The target is an EthD domain-containing protein.

Target sequence: MIRVIVAYPHESGKKFDWDYYLNTHGPLVNQHLGNRGLVKIEVDKGISAADPSQAAPFVAIAYLTFNTVEEVHKGFKAAGREIMGDIPNFTDIKPTISISEIV

Starting nanobody, numbered sequentially along the chain: EVQLQASGGGFVQPGGSLRLSCAASGSPISKIAVGWFRQAPGKEREFVSAISGGGRDISYYADSVKGRFTISRDNSKNTVYLQMNSLRAEDTATYYCAPPFVVTLRGGYDYWGQGTQVTVSS

All structures and effects on binding described here were computed, and none has been tested by experiment.

## Round 1: Positions 50 and 102

A50->P + V102->D was made on the starting nanobody, the initial reference (the best design so far). In CDR2, A50 grazed target P27, while V102 in CDR3 paired its backbone with that of target V43. Judged against the reference, the pair conferred greatly diminished predicted binding. No reliable pose emerged, so contacts could not explain it, though proline may distort the binder's backbone and aspartate is costly to bury.

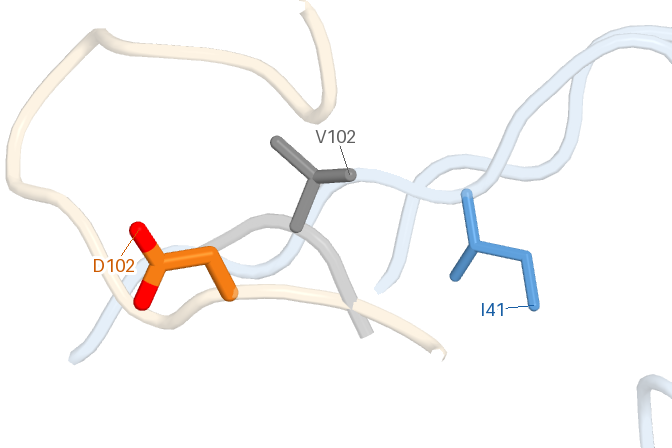
V102->D is shown with target I41, with the old side chain gray, the new one orange and target residues blue. These views use one predicted model apiece and draw its polar contacts as dashes; a bond that most other predictions lack is treated as absent in the text.

## Round 2: Positions 31 and 53

K31->R + G53->R altered CDR1 and CDR2 residues whose backbones hydrogen-bonded to target N23, in a helix. Were it adopted, the target would be expected to be held more weakly. The binder could not be placed with confidence. Replacing glycine with arginine is the more drastic change, but its effect was not isolated.

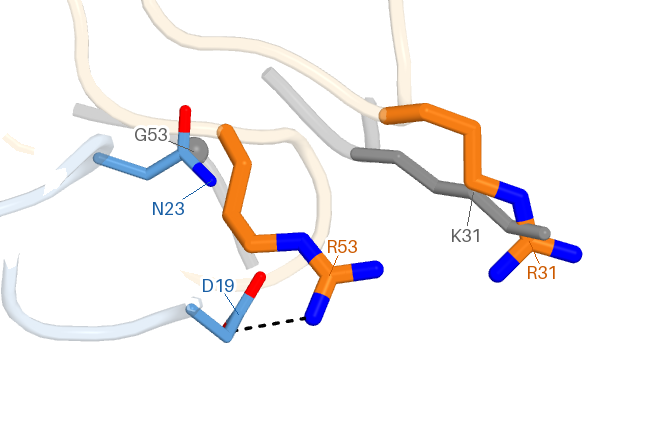
K31->R + G53->R is shown with target D19 and N23.

## Round 3: Positions 52 and 100

Next came S52->M + P100->V. Binder S52 brushed target N23 and T24, while P100 rested on target P27 and hydrogen-bonded through its backbone to target N30. As far as predicted binding went, the pair was strongly detrimental. The complex had no dependable geometry; crowding by methionine and loss of proline's rigidity are both possible causes.

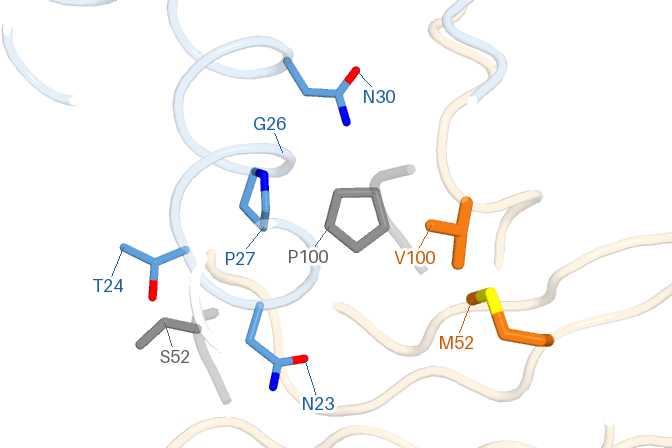
S52->M + P100->V is shown with target N23, T24, P27 and N30.

## Round 4: Positions 103 and 104

V103->T + T104->G changed neighbours in CDR3. V103 lay against target L22, and T104 hydrogen-bonded to target D44 and, backbone to backbone, to target V43. Against the reference, the pair likely won on modelled binding, and it became the new reference.

T103 still met target L22, and G104 kept the backbone pairing but gave up the bond to target D44. In CDR2, R56 came to rest on target T24. Glycine may have let the loop settle more easily along the target's strand, although the credit cannot be divided between the changes.

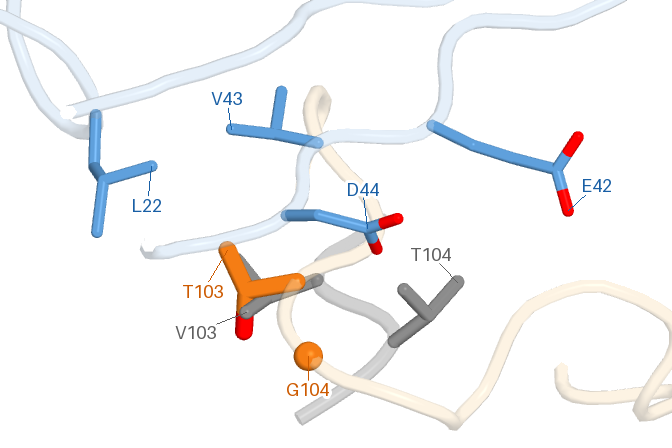
V103->T + T104->G is shown with target L22, E42, V43 and D44.

## Round 5: Positions 33 and 53

A33->L + G53->L enlarged small residues whose backbones bonded to target N23; A33 also nestled against target N23 and P27. For this pair, binding was expected to fall steeply. There was no trustworthy pose to inspect, but main chain lying so close to a helix probably leaves little room for leucine.

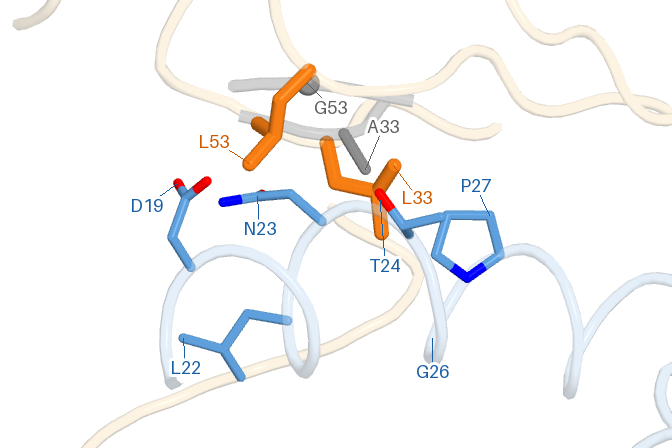
A33->L + G53->L is laid onto the reference pose, with target N23, T24 and P27.

## Round 6: Positions 54 and 105

G54->N + L105->N replaced a glycine that skimmed target D19 and a leucine with no lasting target contact. When it was introduced, the modelled complex was weaker. N54 leaned on target D19 and hydrogen-bonded to it, N105 stayed unengaged, and binder T103 lost its packing against target L22. The new bond may not have repaid that loss or the cost of stripping water from polar groups.

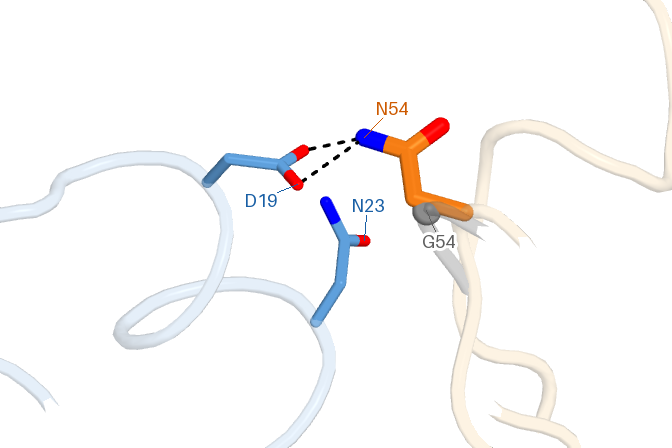
G54->N is shown with target D19 and N23.

## Round 7: Positions 101 and 107

F101->I + G107->R returned to CDR3. F101 sat between the target's helix (Y21, L22, G26) and strand (I41, V43), whereas G107 only grazed target E42. Judged against the reference, the pair conferred greatly improved predicted binding, and both changes were carried forward.

I101 touched the same residues as the phenylalanine, and R107 found no consistent partner, so the contacts alone do not explain the gain. Isoleucine may fit this hydrophobic patch better than a flat ring does. Arginine could also contribute through longer-range attraction to the target's acidic E42 and D44.

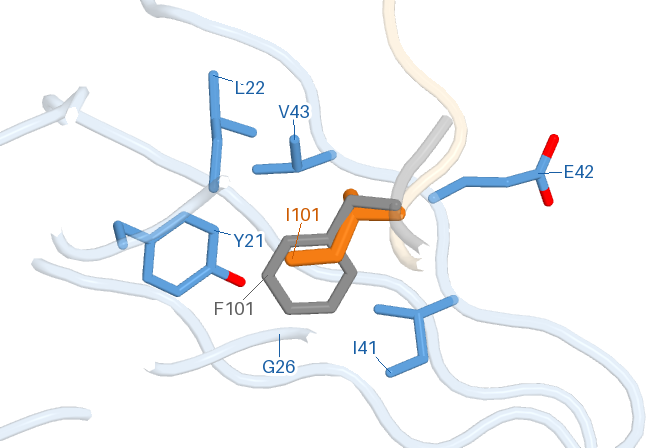
F101->I is shown with target Y21, L22, G26, I41 and V43.

## Round 8: Positions 32 and 53

In I32->V + G53->V, the isoleucine had lightly touched target N23 and the glycine had bonded to its backbone. Were the pair adopted, the target would be held far more weakly, by prediction.

V32 remained marginal, and V53 kept the bond while pressing on target N23. Binder A50 and I101 gained contact with target P27 and E42, respectively. However, binder K31 lost its bond to target N23, binder A33 its packing on target P27, and binder R56 the salt bridge it made to target D19 in the reference. A side chain at 53 may have nudged the neighbouring loops out of position.

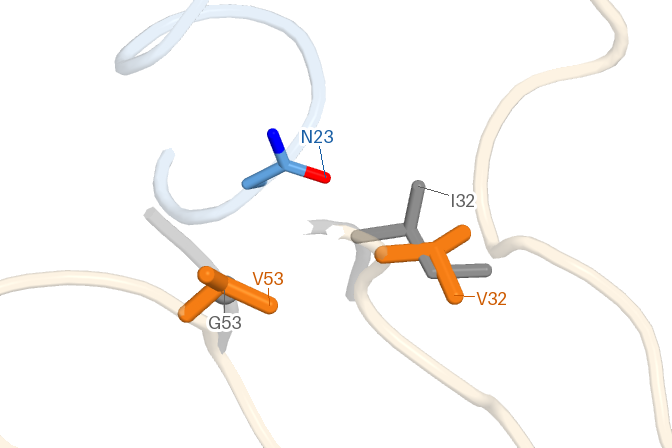
I32->V + G53->V is shown with target N23.

## Round 9: Positions 101 and 103

I101->T + T103->N changed the isoleucine spanning the target's helix and strand, along with a threonine that by now only brushed target L22 and V43. For computed binding, it was highly detrimental. T101 reached target I41 and V43 but no longer the helix, and N103 merely grazed target V43. Threonine is branched like isoleucine, but is probably too short and polar for this patch.

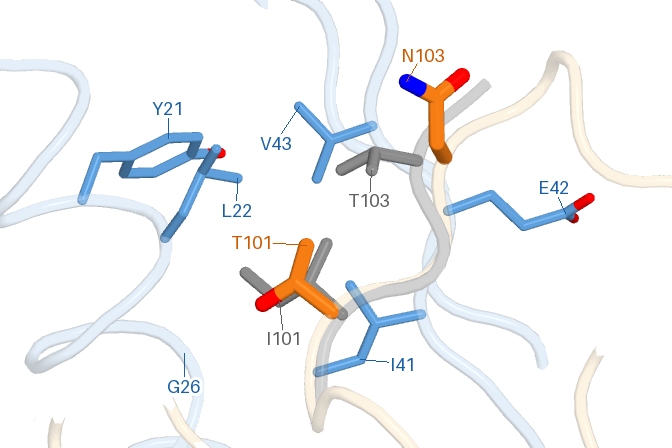
I101->T + T103->N is shown with target Y21, L22, G26, I41 and V43.

## Round 10: Positions 53 and 100

G53->I + P100->N replaced the glycine bonded to target N23 and the proline contacting target P27 and N30. Against the reference, it likely lost on predicted binding by a wide margin. No convincing pose was found. Both sites bring binder backbone up to the target's helix, so either change could have upset the fit.

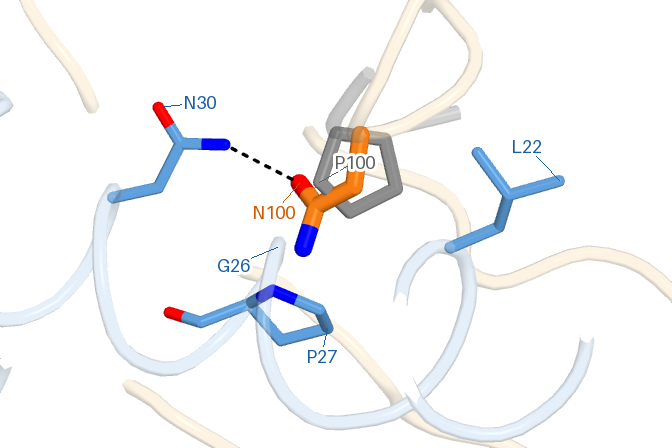
P100->N is shown with target L22, G26, P27 and N30.

## Round 11: Positions 53 and 54

G53->L + G54->T gave side chains to adjacent CDR2 glycines, the first bonded to target N23 and the second skimming target D19. The model expected binding to fall sharply. L53 lay against target N23 without the backbone bond, and T54 made no stable contact. Binder K31 also lost its bond to target N23, and binder R56 its salt bridge, suggesting that added bulk displaced the loops.

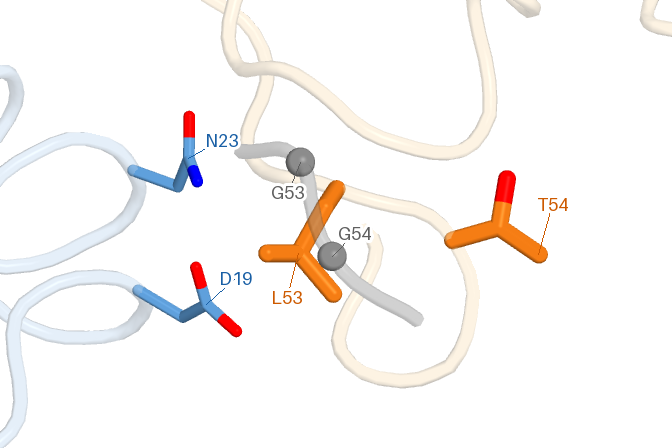
G53->L + G54->T is shown with target D19 and N23.

## Round 12: Positions 100 and 101

P100->T + I101->Y altered the proline on target P27 and N30 and the isoleucine in the hydrophobic patch. With it introduced, the predicted complex was much weaker.

T100 preserved the proline's contacts, but Y101 packed only against target L22. Binder R107 reached target Y63, while binder K31 lost its bond to target N23. Since phenylalanine had reached the whole patch, tyrosine's hydroxyl may be hard to accommodate there, though the loss of proline could also matter.

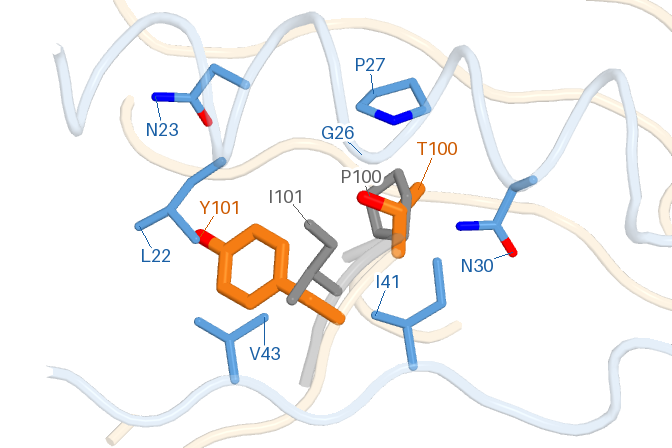
P100->T + I101->Y is shown with target L22, P27, N30, I41 and V43.

## Round 13: Positions 53 and 101

G53->S + I101->V enlarged the glycine at target N23 and shortened the isoleucine between the target's helix and strand. Judged against the reference, it conferred diminished binding in the model. S53 traded the backbone bond for packing, and V101 kept the patch except for target Y21. Binder K31 lost its bond to target N23, and binder A33 its packing on target P27. Even serine may crowd position 53, and valine may lack the reach needed at 101.

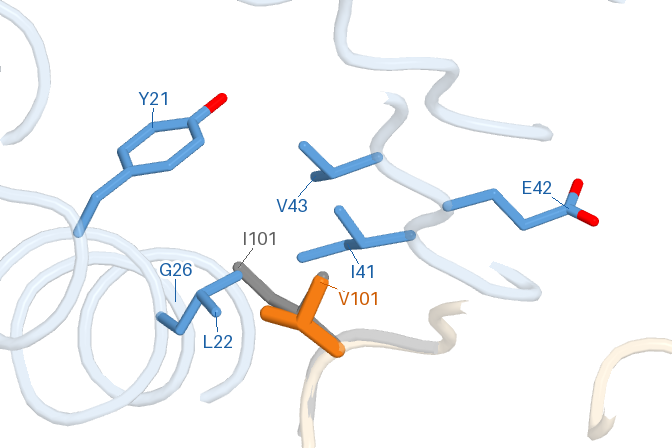
I101->V is shown with target Y21, L22, G26, I41 and V43.

## Round 14: Positions 53 and 54

G53->S + G54->V revisited the glycines facing target N23 and D19. Were it adopted, the expected hold on the target would be far weaker. S53 scarcely reached target N23, and although V54 packed against target D19 and N23, binder R56 lost its salt bridge and its contact with target Y20. Valine seems a poor substitute for arginine as a partner for aspartate.

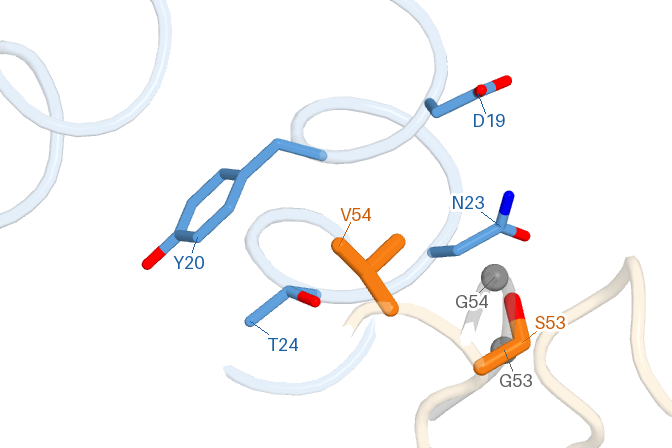
G53->S + G54->V is shown with target D19, Y20, N23 and T24.

## Round 15: Positions 52 and 100

S52->V + P100->A replaced the serine near target N23 and T24 and the proline on target P27 and N30. As far as modelled binding went, it was severely detrimental.

V52 met target P27, A100 kept the proline's contacts, binder G104 regained a lapsed backbone bond to target V43, and binder R107 touched target Y63. Against that, binder R56 and I101 came off target Y20 and Y21, respectively, and binder Y60 lost its bond to the backbone of target T24. Such scattered differences suggest that the whole binder shifted.

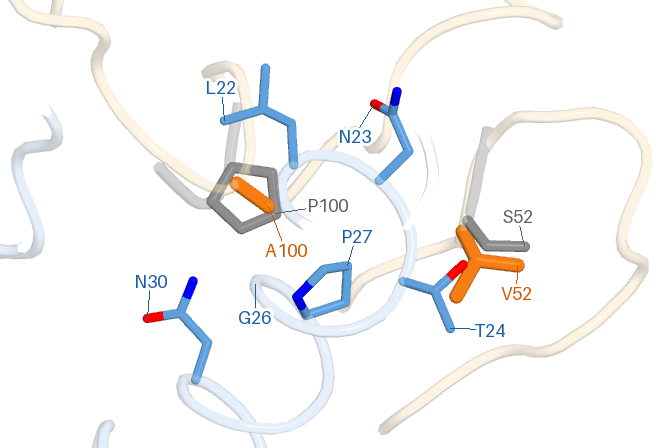
S52->V + P100->A is shown with target N23, T24, P27 and N30.

## Round 16: Positions 32 and 53

I32->D + G53->S changed the isoleucine grazing target N23 and the glycine bonded to its backbone. Against the reference, it likely lost heavily on computed binding. D32 stayed peripheral, while S53 packed and hydrogen-bonded to target N23, though no longer backbone to backbone. Binder R107 picked up target Y63, but binder A33 left target P27 and the salt bridge from binder R56 broke. Serine may again have displaced the loops, and aspartate could have disturbed CDR1's own packing.

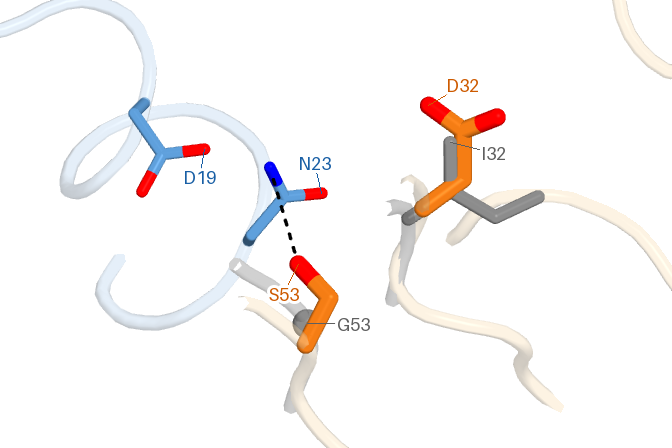
I32->D + G53->S is shown with target D19 and N23.

## Round 17: Positions 100 and 102

P100->N + V102->A flanked binder I101. The proline contacted target P27 and N30, and the valine now lay against target E42, its backbone paired with target I41 and V43. For these changes, the model expected binding to fall.

N100 retained the proline's contacts and added hydrogen bonds to target N30 and the backbone of target G26. A102 kept only the bond to target I41, and binder I101 exchanged target Y21 for E42. The extra polar bonds apparently did not offset looser strand pairing or a more flexible loop.

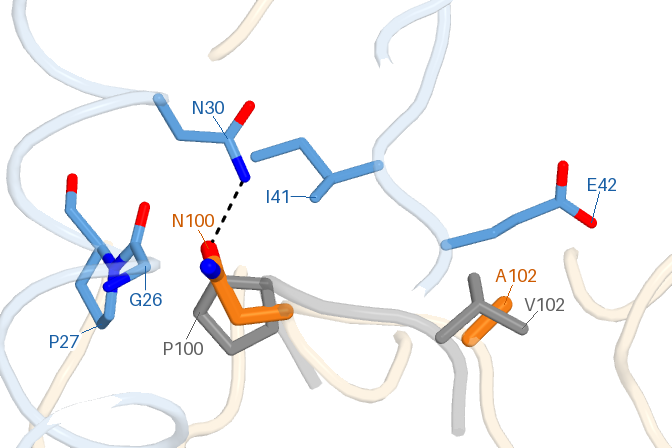
P100->N + V102->A is shown with target G26, P27, N30, I41 and E42.

## Round 18: Positions 56 and 100

R56->N + P100->K replaced the arginine that bridged to target D19 and lay across target Y20 and T24, together with the proline on target P27. When it was introduced, the computed complex was far weaker. Its geometry was too uncertain to interpret, but asparagine cannot form a salt bridge, and lysine puts a flexible, charged chain where a compact ring had been.

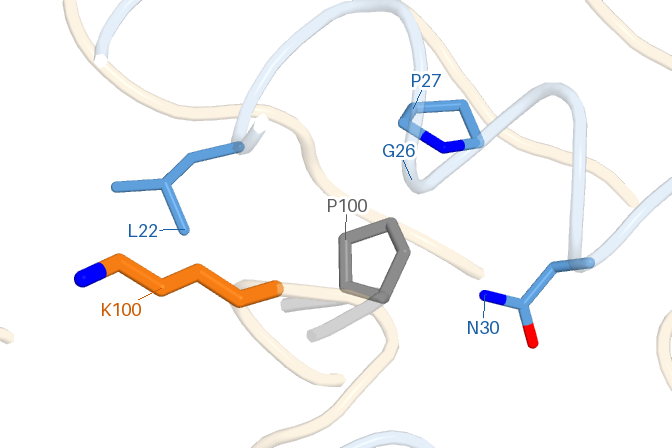
P100->K is laid onto the reference pose, with target L22, G26, P27 and N30.

## Round 19: Positions 31 and 53

K31->Y + G53->L altered residues that both held target N23 through their backbones. Judged against the reference, it conferred greatly diminished predicted binding. Y31 only brushed target N23, L53 packed there without the hydrogen bond, and binder R56 lost its salt bridge. The resemblance to round 11 points to the leucine, without isolating it.

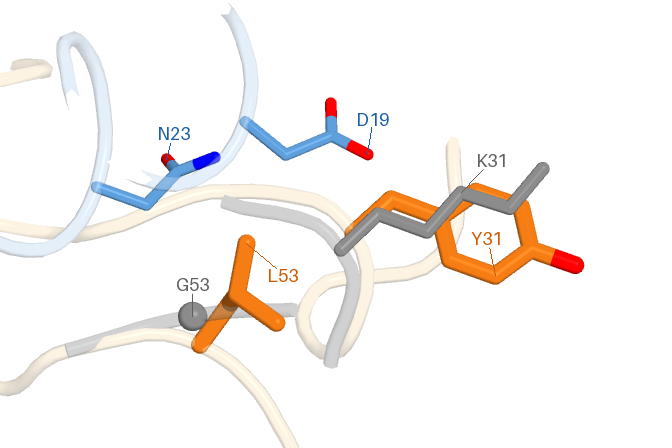
K31->Y + G53->L is shown with target D19 and N23.

## What the predictions favor

The best design came from round 7. It carried F101->I + V103->T + T104->G + G107->R, had a confidently modelled interface, and was predicted to bind far better than the start.

Final sequence: EVQLQASGGGFVQPGGSLRLSCAASGSPISKIAVGWFRQAPGKEREFVSAISGGGRDISYYADSVKGRFTISRDNSKNTVYLQMNSLRAEDTATYYCAPPIVTGLRRGYDYWGQGTQVTVSS

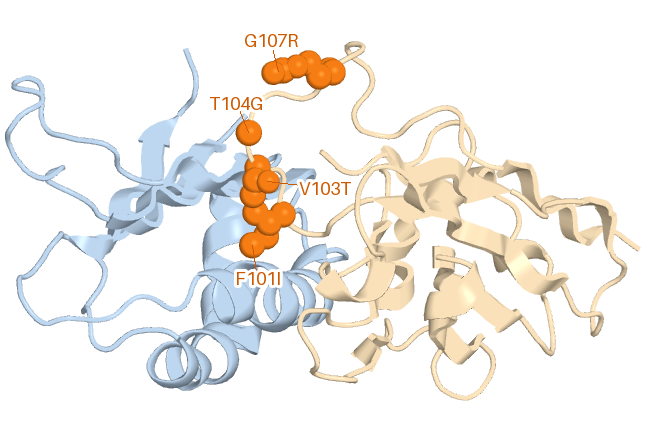
The whole final complex is shown with the target pale blue, the binder pale orange and the side chains that differ from the start as orange spheres.

Because changes always came in pairs, preferences at single positions are inferences. In CDR3, the predictions favor isoleucine at 101, spanning target Y21, L22, G26, I41 and V43; designs with aromatic, shorter or polar residues there fared worse. They favor proline at 100 against target P27, and valine at 102 with its backbone paired to the target's strand. Binder T103, G104 and R107 arrived with the predicted gains but made no firm contacts in the final complex.

Around target N23, the predictions favor a close backbone approach by binder K31, A33 and G53, with small residues at 33, 52 and 54. Arginine at 56 suits target D19, Y20 and T24. Binder F37, F47, Y60 and Y61, which were never varied, complete the interface around target P27 to N35.

Above all, the predictions favor leaving binder G53 and P100 alone, since every design that replaced either lost ground. They also weigh against adding bulk or local hydrogen bonds at the expense of the backbone bonds, the salt bridge or the fit at 101.